# Reshaping a minibinder against a Deefgea DUF2384 protein

The starting design is a helical minibinder of 67 residues, and its target is a DUF2384 domain-containing protein from Deefgea.

Target sequence: MLKMHELLNAAPLSQISYIRLGLLAQEAVSISVQYQISLSDIARVLHIPLRSLQYLVRQEQELSAVTSERLFRLARVASYASCIYGDLITTGNWLTRPNSVLNQMTPLSLLDTAYGGQEVERILRSIEYGLPV

Starting binder: MSRSASELVAALLEAIRQKNDDDAKKALKELRKFPDFSEIFAELAKRLDEKEFRRLAKVVFDVMDED

Here is the predicted structure of the unmutated complex.
């Protein structure tokens, strides 16, 4: 099994394969620690109860394909944001704080869907290139 | 005498490799007090093999759950 940082750099067909097999639930813990995002907030993005996520972590089990795709989207967007902001903590703060461009929703809360992910990435590109959001 | 972050990282790695979860928790609780802990963890997660990473993530989870 590839770890998340390796998976983010893998070829798209490899990414698809590993997502379909299921990512380790421990990857959610790793993201939580790296970006200082609560496991409760991650569970909301994943559309599973916090206790279910905690159970999967304790049992060292994989997430479903759908849940894995959500976690991968979170990881991909966070990685892109960290390249822009230059540090993990600033990235986590940006993801978890209400954003006026998003009608006071947090960028993190949009990552449960592909369309929400596209909107967050659009905002990040605008920040990167100094464009109006 | 307080331990440095690099001394605590060495202690954590040794505990992970020896499968000593109690020592790993002790080192991790001290490491979490450092302001750059998130970066320290990120580097460890990259350097460890998958088996070591699984144990690190579980120990970190246990410490977080005790909070």
């Amino acid at each position: 099994m590839l770890k998340m940082h390796e998976l983010l750099n893998a070829a798209p067909l490899s990414q698809i394969s590993y997502i379909r097999l299921g990512l380790l639930a421990q990857e959610a813990v790793s993201i939580s620690v790296q970006y200082q995002i609560s496991l409760s907030d991650i569970a909301r993005v994943l559309h599973i109860p916090l206790r279910s996520l905690q159970y999967l972590v304790r049992q060292e089990q994989e997430l479903s394909a759908v849940t894995s795709e959500r976690l991968f989207r979170l990881a991909r967007v966070a990685s892109y944001a960290s390249c822009i902001y230059g540090d993990l903590i600033t990235t986590g703060n940006w993801l978890t704080r209400p954003n006026s461009v998003l009608n006071q929703m947090t960028p993190l809360s949009l990552l449960d869907t592909a369309y929400g992910g596209q909107e967050v990435e659009r905002i990040l590109r605008s920040i990167e290139y100094g464009l109006p959001v | 005498m307080s331990r440095s972050a690099s001394e605590l990282v060495a202690a954590l790695l040794e505990a992970i490799r020896q499968k000593n979860d109690d020592d790993a928790k002790k080192a991790l609780k001290e490491l979490r007090k450092f302001p750059d802990f998130s970066e320290i963890f990120a580097e460890l997660a990259k350097r460890l093999d998958e088996k070591e990473f699984r144990r690190l993530a579980k120990v970190v989870f246990d410490v977080m759950d005790e909070d």

Every structure and binding outcome here is a prediction, with no experimental affinity measurement behind it.

The binder sits on its third and fourth helices. Helix 3 lays Phe37 and Phe41 against target Val33, and its far end hydrogen-bonds through the backbone to target Lys3. Helix 4 brings Phe53 and Phe61 to the surface and forms salt bridges with target Arg58 and Glu60. Each new design is made from, and compared with, the best so far, called the working design.

## 1. Arg54→His, Lys58→Gln and Asp65→Ser

Binder Arg54 rests on target Leu24, while binder Lys58 and Asp65 pair with target Glu60 and Arg58, respectively. If we introduce these substitutions, what we see is much looser predicted binding.

His54 and Gln58 find hydrogen bonds to the target backbone, but Ser65 has no lasting partner. Losing both salt bridges may contribute, and the starting design stays.

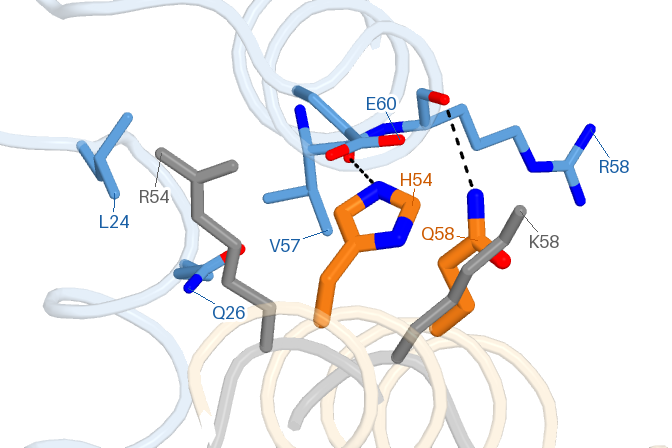
Arg54→His and Lys58→Gln near target Leu24, Val57, Arg58 and Glu60, with old side chains gray, new ones orange and target residues blue. Here and below, any dashes link polar atoms that lie close in one sampled model; some don't hold up in repeat predictions, and the text doesn't count them.

## 2. Arg54→Lys

Here the binder arginine lying on target Leu24 changes alone. Binding-wise, the variant is predicted to be impaired, and it is set aside.

Lysine keeps both the positive charge and the Leu24 contact, so the contacts offer no explanation.

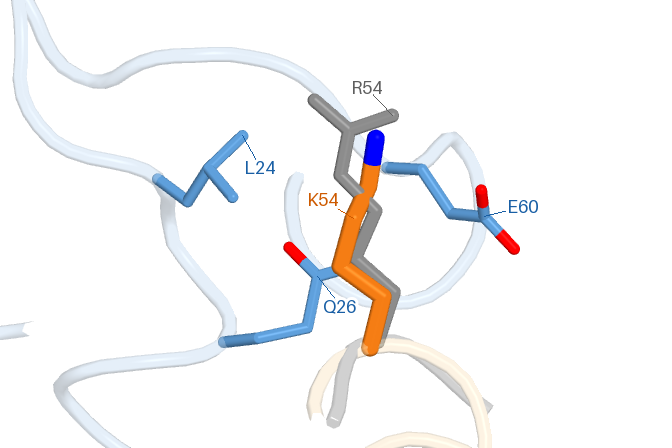
Arg54→Lys beside target Leu24, Gln26 and Glu60.

## 3. Val60→Ala

Binder Val60, in helix 4, only grazes target Val29 and Val33. Computed for Val60→Ala: tighter binding to the target. This becomes the working design.

Alanine grazes the same residues. Being smaller and more helix-friendly than valine, it may help helix 4 settle. In this model, binder Arg54 takes over the salt bridge to target Glu60 from Lys58.

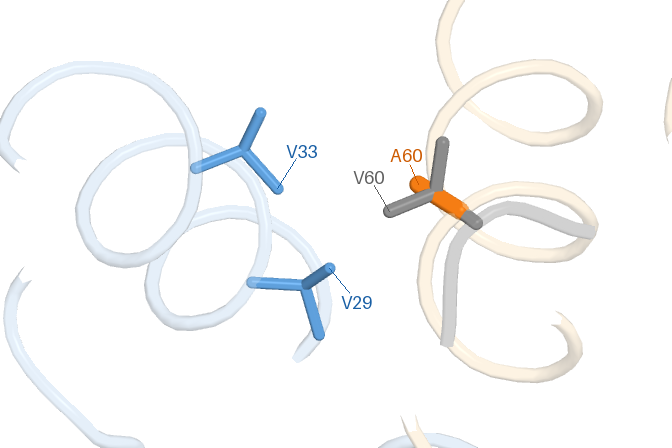
Val60→Ala opposite target Val29 and Val33.

## 4. Lys46→Arg, Arg54→Pro and Lys58→His

Binder Lys46 contacts target Lys3 and His5, binder Arg54 engages target Leu24 and Glu60, and binder Lys58 brushes that same glutamate. Predicted binding after these substitutions deteriorates, so the working design stands.

Arg46 preserves the old contacts and His58 leans on target Arg58. Pro54 gives up the salt bridge and may strain the helix, making it a plausible but unproven culprit.

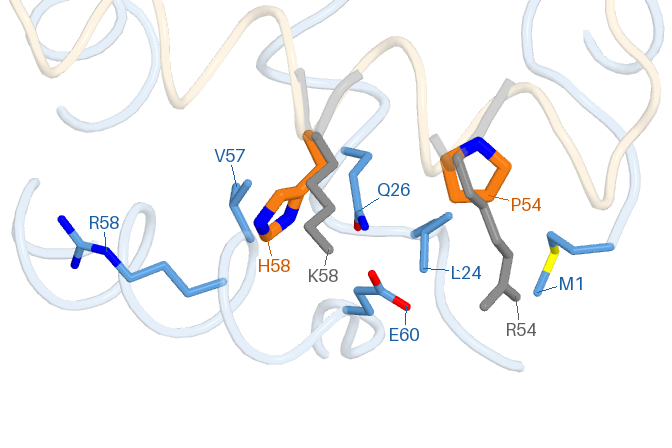
Arg54→Pro and Lys58→His near target Leu24, Gln26, Arg58 and Glu60.

## 5. Phe53→Ser

The ring of binder Phe53 lies across target Lys3, Glu27 and Ser30. If the binder undergoes Phe53→Ser, its complex is expected to form less readily, and Phe53 stays.

Serine scarcely reaches target Lys3, and binder Arg54 loses its salt bridge. In this setting, the small side chain probably leaves too much surface uncovered.

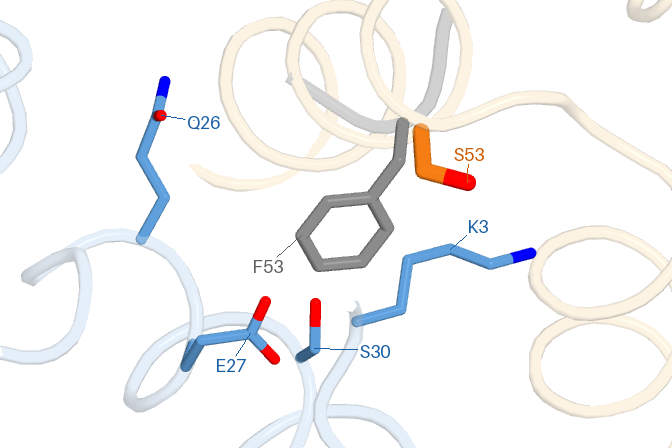
Phe53→Ser facing target Lys3, Gln26, Glu27 and Ser30.

## 6. Phe41→Leu, Arg54→Tyr and Lys58→Arg

Binder Phe41 covers target Ser30 and Val33, while binder Arg54 pairs with target Glu60 and Lys58 skims it. If we introduce this trio, we see far looser predicted binding, and it is dropped.

The model finds no reliable placement, so new contacts cannot be read. Removing an interface ring and a salt bridge together may be too much.

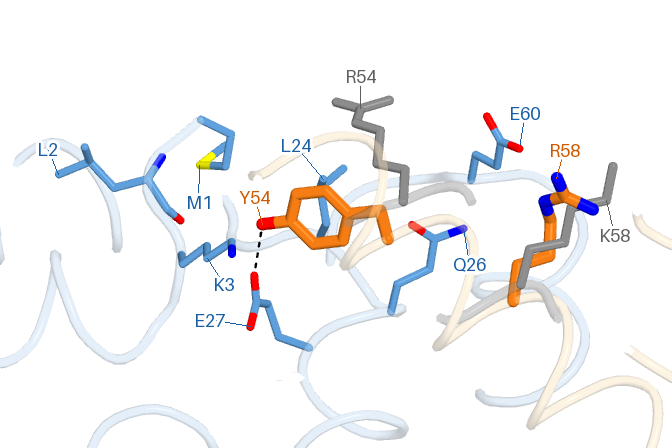
Arg54→Tyr and Lys58→Arg with target residues including Leu24, Gln26 and Glu60.

## 7. Ala57→Lys

Binder Ala57 sits against target Gln26. Binding-wise, the Ala57→Lys variant is severely impaired in the prediction, so alanine remains.

How the chains meet becomes uncertain. A long, charged side chain probably cannot fit where a methyl group lies so close to the target.

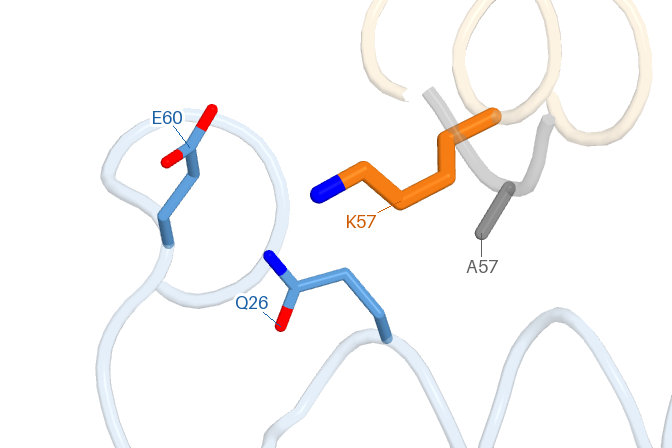
Ala57→Lys with target Gln26 and Glu60.

## 8. Glu50→Val

Binder Glu50, early in helix 4, touches target Met1. Computed for Glu50→Val: essentially unaltered binding to the target.

Valine also rests on Met1, suggesting that this contact needs no negative charge. The working design keeps its glutamate.

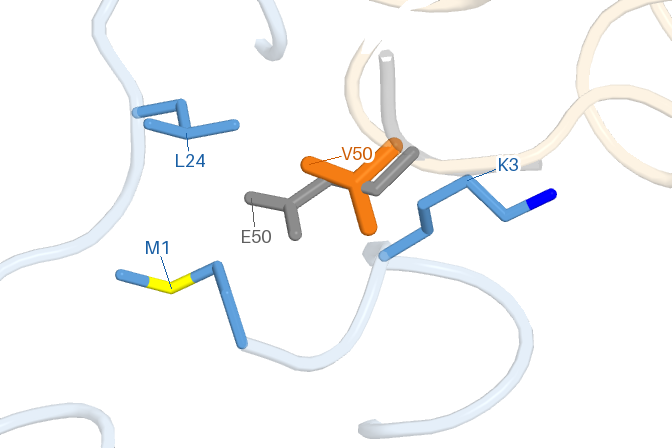
Glu50→Val near target Met1, Lys3 and Leu24.

## 9. Glu39→Ser, Glu50→Ser and Met64→Thr

Binder Glu39 skims target Asp87 and Leu88, binder Glu50 meets target Met1, and binder Met64 lies on target Leu39. Predicted binding deteriorates after these substitutions, and none is kept.

The serines make only glancing contact, and Thr64 has no stable partner. Shortening side chains at several edges may add up to a loss of packing.

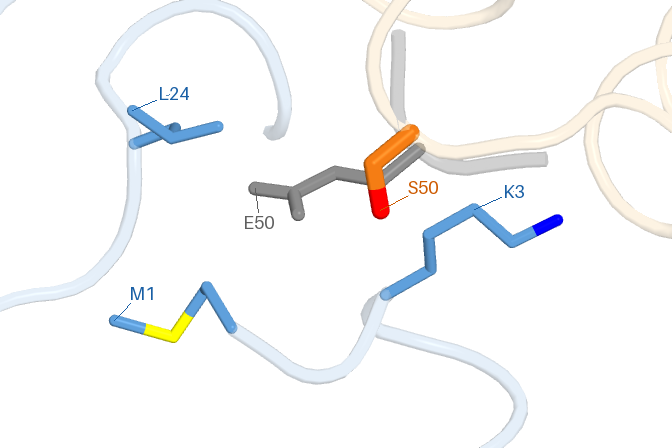
Glu50→Ser near target Met1, Lys3 and Leu24.

## 10. Glu50→Val, Phe53→Ser and Phe61→Leu

Binder Glu50 touches target Met1, and binder Phe53 covers target Lys3, Glu27 and Ser30. Binder Phe61 spans target Val29, Leu39, Gln54, Val57 and Arg58. If the binder undergoes these substitutions, its complex is predicted to form about as readily. The working design is unchanged.

Val50 and Ser53 make little contact. Leu61 keeps target Gln54, Val57 and Arg58, while binder Ala57 now reaches target Val29. Since Ser53 alone is unfavorable, something compensates, perhaps a reseating of helix 4 around the smaller leucine.

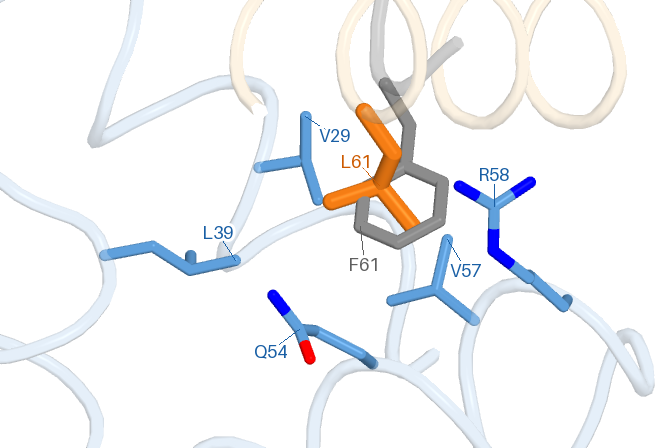
Phe61→Leu among target Val29, Leu39, Gln54, Val57 and Arg58.

## 11. Glu39→Ile, Phe53→Glu and Arg54→Ile

Binder Glu39 lies at the margin by target Asp87 and Leu88. Binder Phe53 covers target Lys3, Glu27 and Ser30, and binder Arg54 meets target Leu24 and Glu60. If we introduce these substitutions, predicted binding is much looser, and all are discarded.

No dependable arrangement emerges. Glu53 would bring a like charge near target Glu27, and Ile54 cannot form a salt bridge; either could contribute.

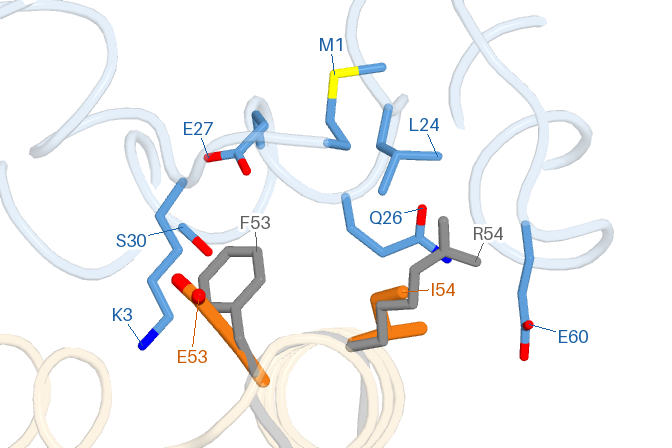
Arg54→Ile and Phe53→Glu with target residues including Leu24, Glu27, Ser30 and Glu60.

## 12. Ala45→Val, Arg54→Lys and Phe61→Leu

The backbone of binder Ala45 hydrogen-bonds to target Lys3. Binder Arg54 engages target Leu24 and Glu60, and binder Phe61 stretches from target Val29 and Leu39 to Arg58. Binding-wise, this variant is predicted to be improved, and it becomes the working design.

Val45 only brushes the target. Lys54 lies along target Leu24, Gln26 and Glu60, and Leu61 against target Gln54, Val57 and Arg58. Binder Phe53 trades target Lys3 for Leu24, and binder Ala57 again reaches target Val29. Helix 4 may sit more snugly, but no single substitution can be credited, and Lys54 alone fares worse in the starting background.

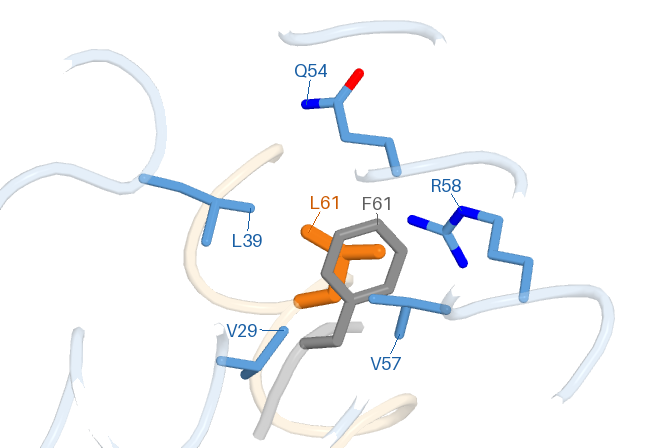
Phe61→Leu beside target Val29, Leu39, Gln54, Val57 and Arg58.

## 13. Ala10→Ser, Met64→Ile and Asp65→Glu

Binder Ala10 is off the interface, Met64 now skims target Val29, Ser32 and Val33, and binder Asp65 pairs with target Arg58. Computed for these substitutions: about the same binding, so they are not adopted.

Ser10 stays clear and Ile64 remains marginal. Glu65 keeps the salt bridge and adds a hydrogen bond to target Gln54, without evident net benefit.

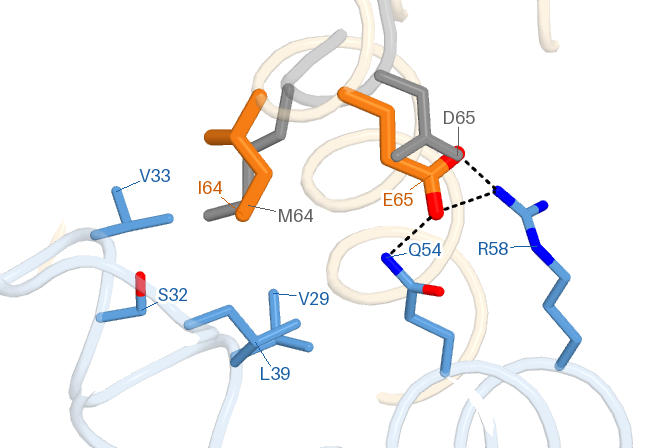
Asp65→Glu and Met64→Ile near target Val33, Leu39, Gln54 and Arg58.

## 14. Phe37→Tyr, Asp62→Glu and Asp65→Glu

Binder Phe37 rests on target Val33, and both binder aspartates pair with target Arg58. Predicted binding after these substitutions remains comparable, and the working design stands.

Tyr37 keeps its contact. Glu62 lets go of the arginine while Glu65 holds on, suggesting that the bridge from position 62 is dispensable here.

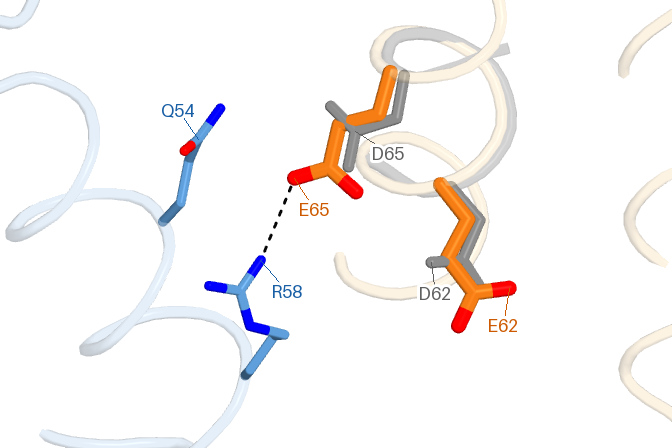
Asp65→Glu and Asp62→Glu near target Gln54 and Arg58.

## 15. Phe37→Tyr

Now the binder ring on target Val33 changes alone. If the binder undergoes Phe37→Tyr, its complex is expected to form about as readily, so Phe37 stays.

Tyrosine covers the same valine, and its hydroxyl appears to add little.

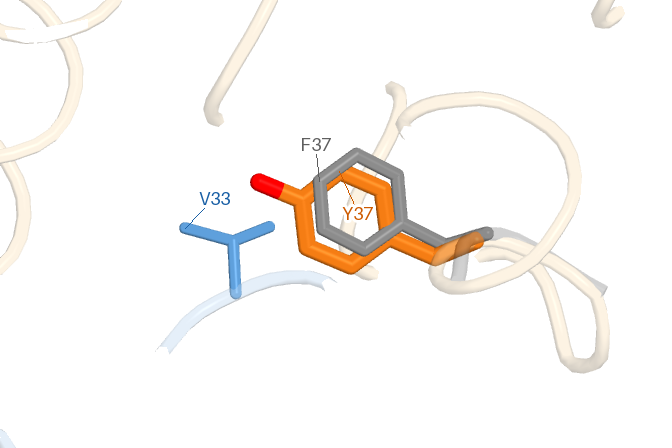
Phe37→Tyr against target Val33.

## 16. Lys58→Arg

Binder Lys58 now lies along target Val57 and Arg58 and forms a salt bridge with target Glu60. If we introduce Lys58→Arg, we see steady predicted binding, and lysine is retained.

The arginine only skims target Arg58 and Glu60. This particular bridge may count for little, at least while a positive charge stays nearby.

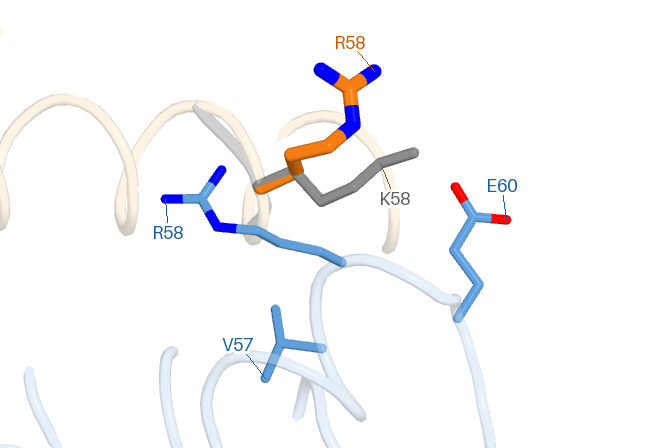
Lys58→Arg near target Val57, Arg58 and Glu60.

## 17. Asp22→Ala

Binder Asp22, in helix 2, has no lasting contact with the target. Binding-wise, the Asp22→Ala variant is predicted to be unchanged, and it is not taken up.

Alanine is likewise off the interface, which probably explains the indifference.

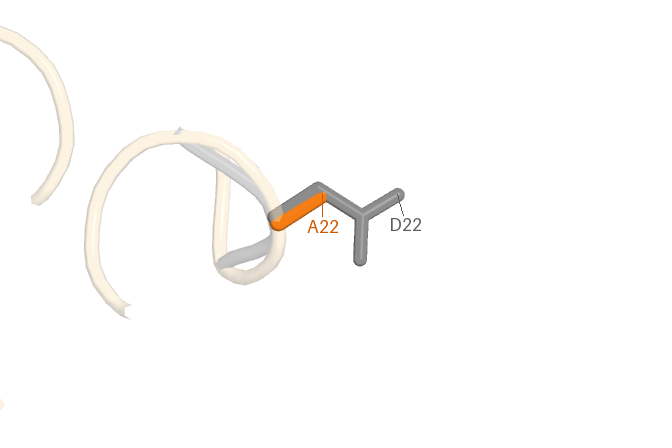
Asp22→Ala, with no target residue close enough to draw.

## 18. Ser2→Gly

Binder Ser2 sits in the opening loop, without a target partner. Computed for Ser2→Gly: practically unaltered binding, so serine stays.

Glycine finds no partner either, and any added flexibility seems immaterial there.

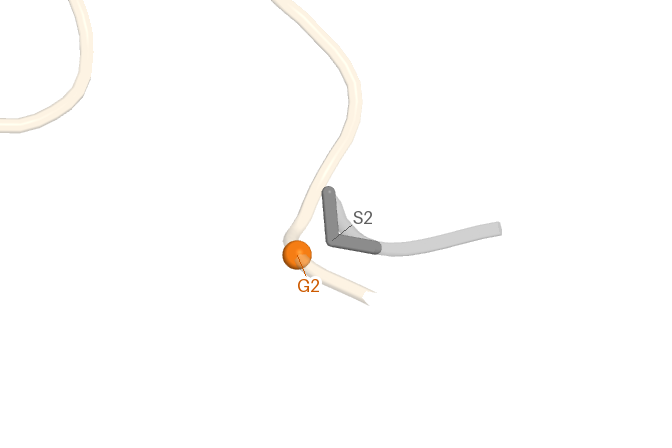
Ser2→Gly, with no target residue near enough to show.

## What the target wants from a binder

The best design overall is design 12, carrying Ala45→Val, Arg54→Lys, Val60→Ala and Phe61→Leu. Its interface is confidently modelled, and its predicted binding is far better than that of the start.

Final binder: MSRSASELVAALLEAIRQKNDDDAKKALKELRKFPDFSEIFAELVKRLDEKEFKRLAKVALDVMDED

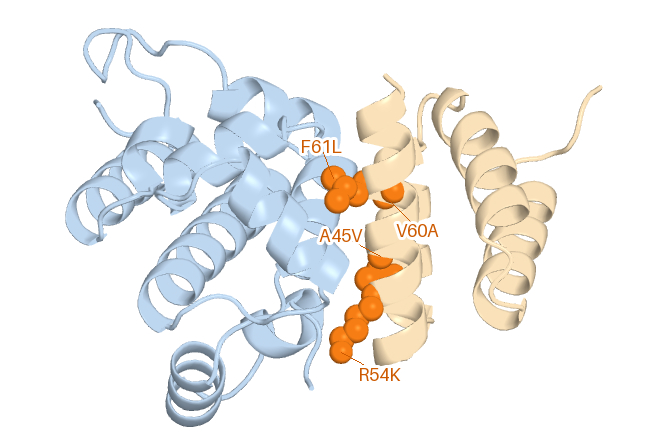
The whole final complex, target pale blue and binder pale orange, with side chains that differ from the start as orange spheres.

On helix 3, the modelled interface rests on binder rings at 37 and 41 over target Val33, with phenylalanine or tyrosine acceptable at 37. Binder Ser38 hydrogen-bonds to target Gln34 and Gln36, though it is never varied.

On helix 4, the predictions favor small residues at binder positions 57 and 60 and a hydrophobic one at 61, against target Val57. Leucine at 61 is favored together with Val45 and Lys54. Phenylalanine is the safer choice at 53, where serine is tolerated only with other substitutions. The best designs keep positive side chains at 54 and 58, near target Glu60, and an acid at 65, facing target Arg58.

The predictions argue against lysine at binder position 57 and against combinations that remove the positive charge at 54, although that loss is never tested alone. The substitutions tried away from the interface bring no predicted gain.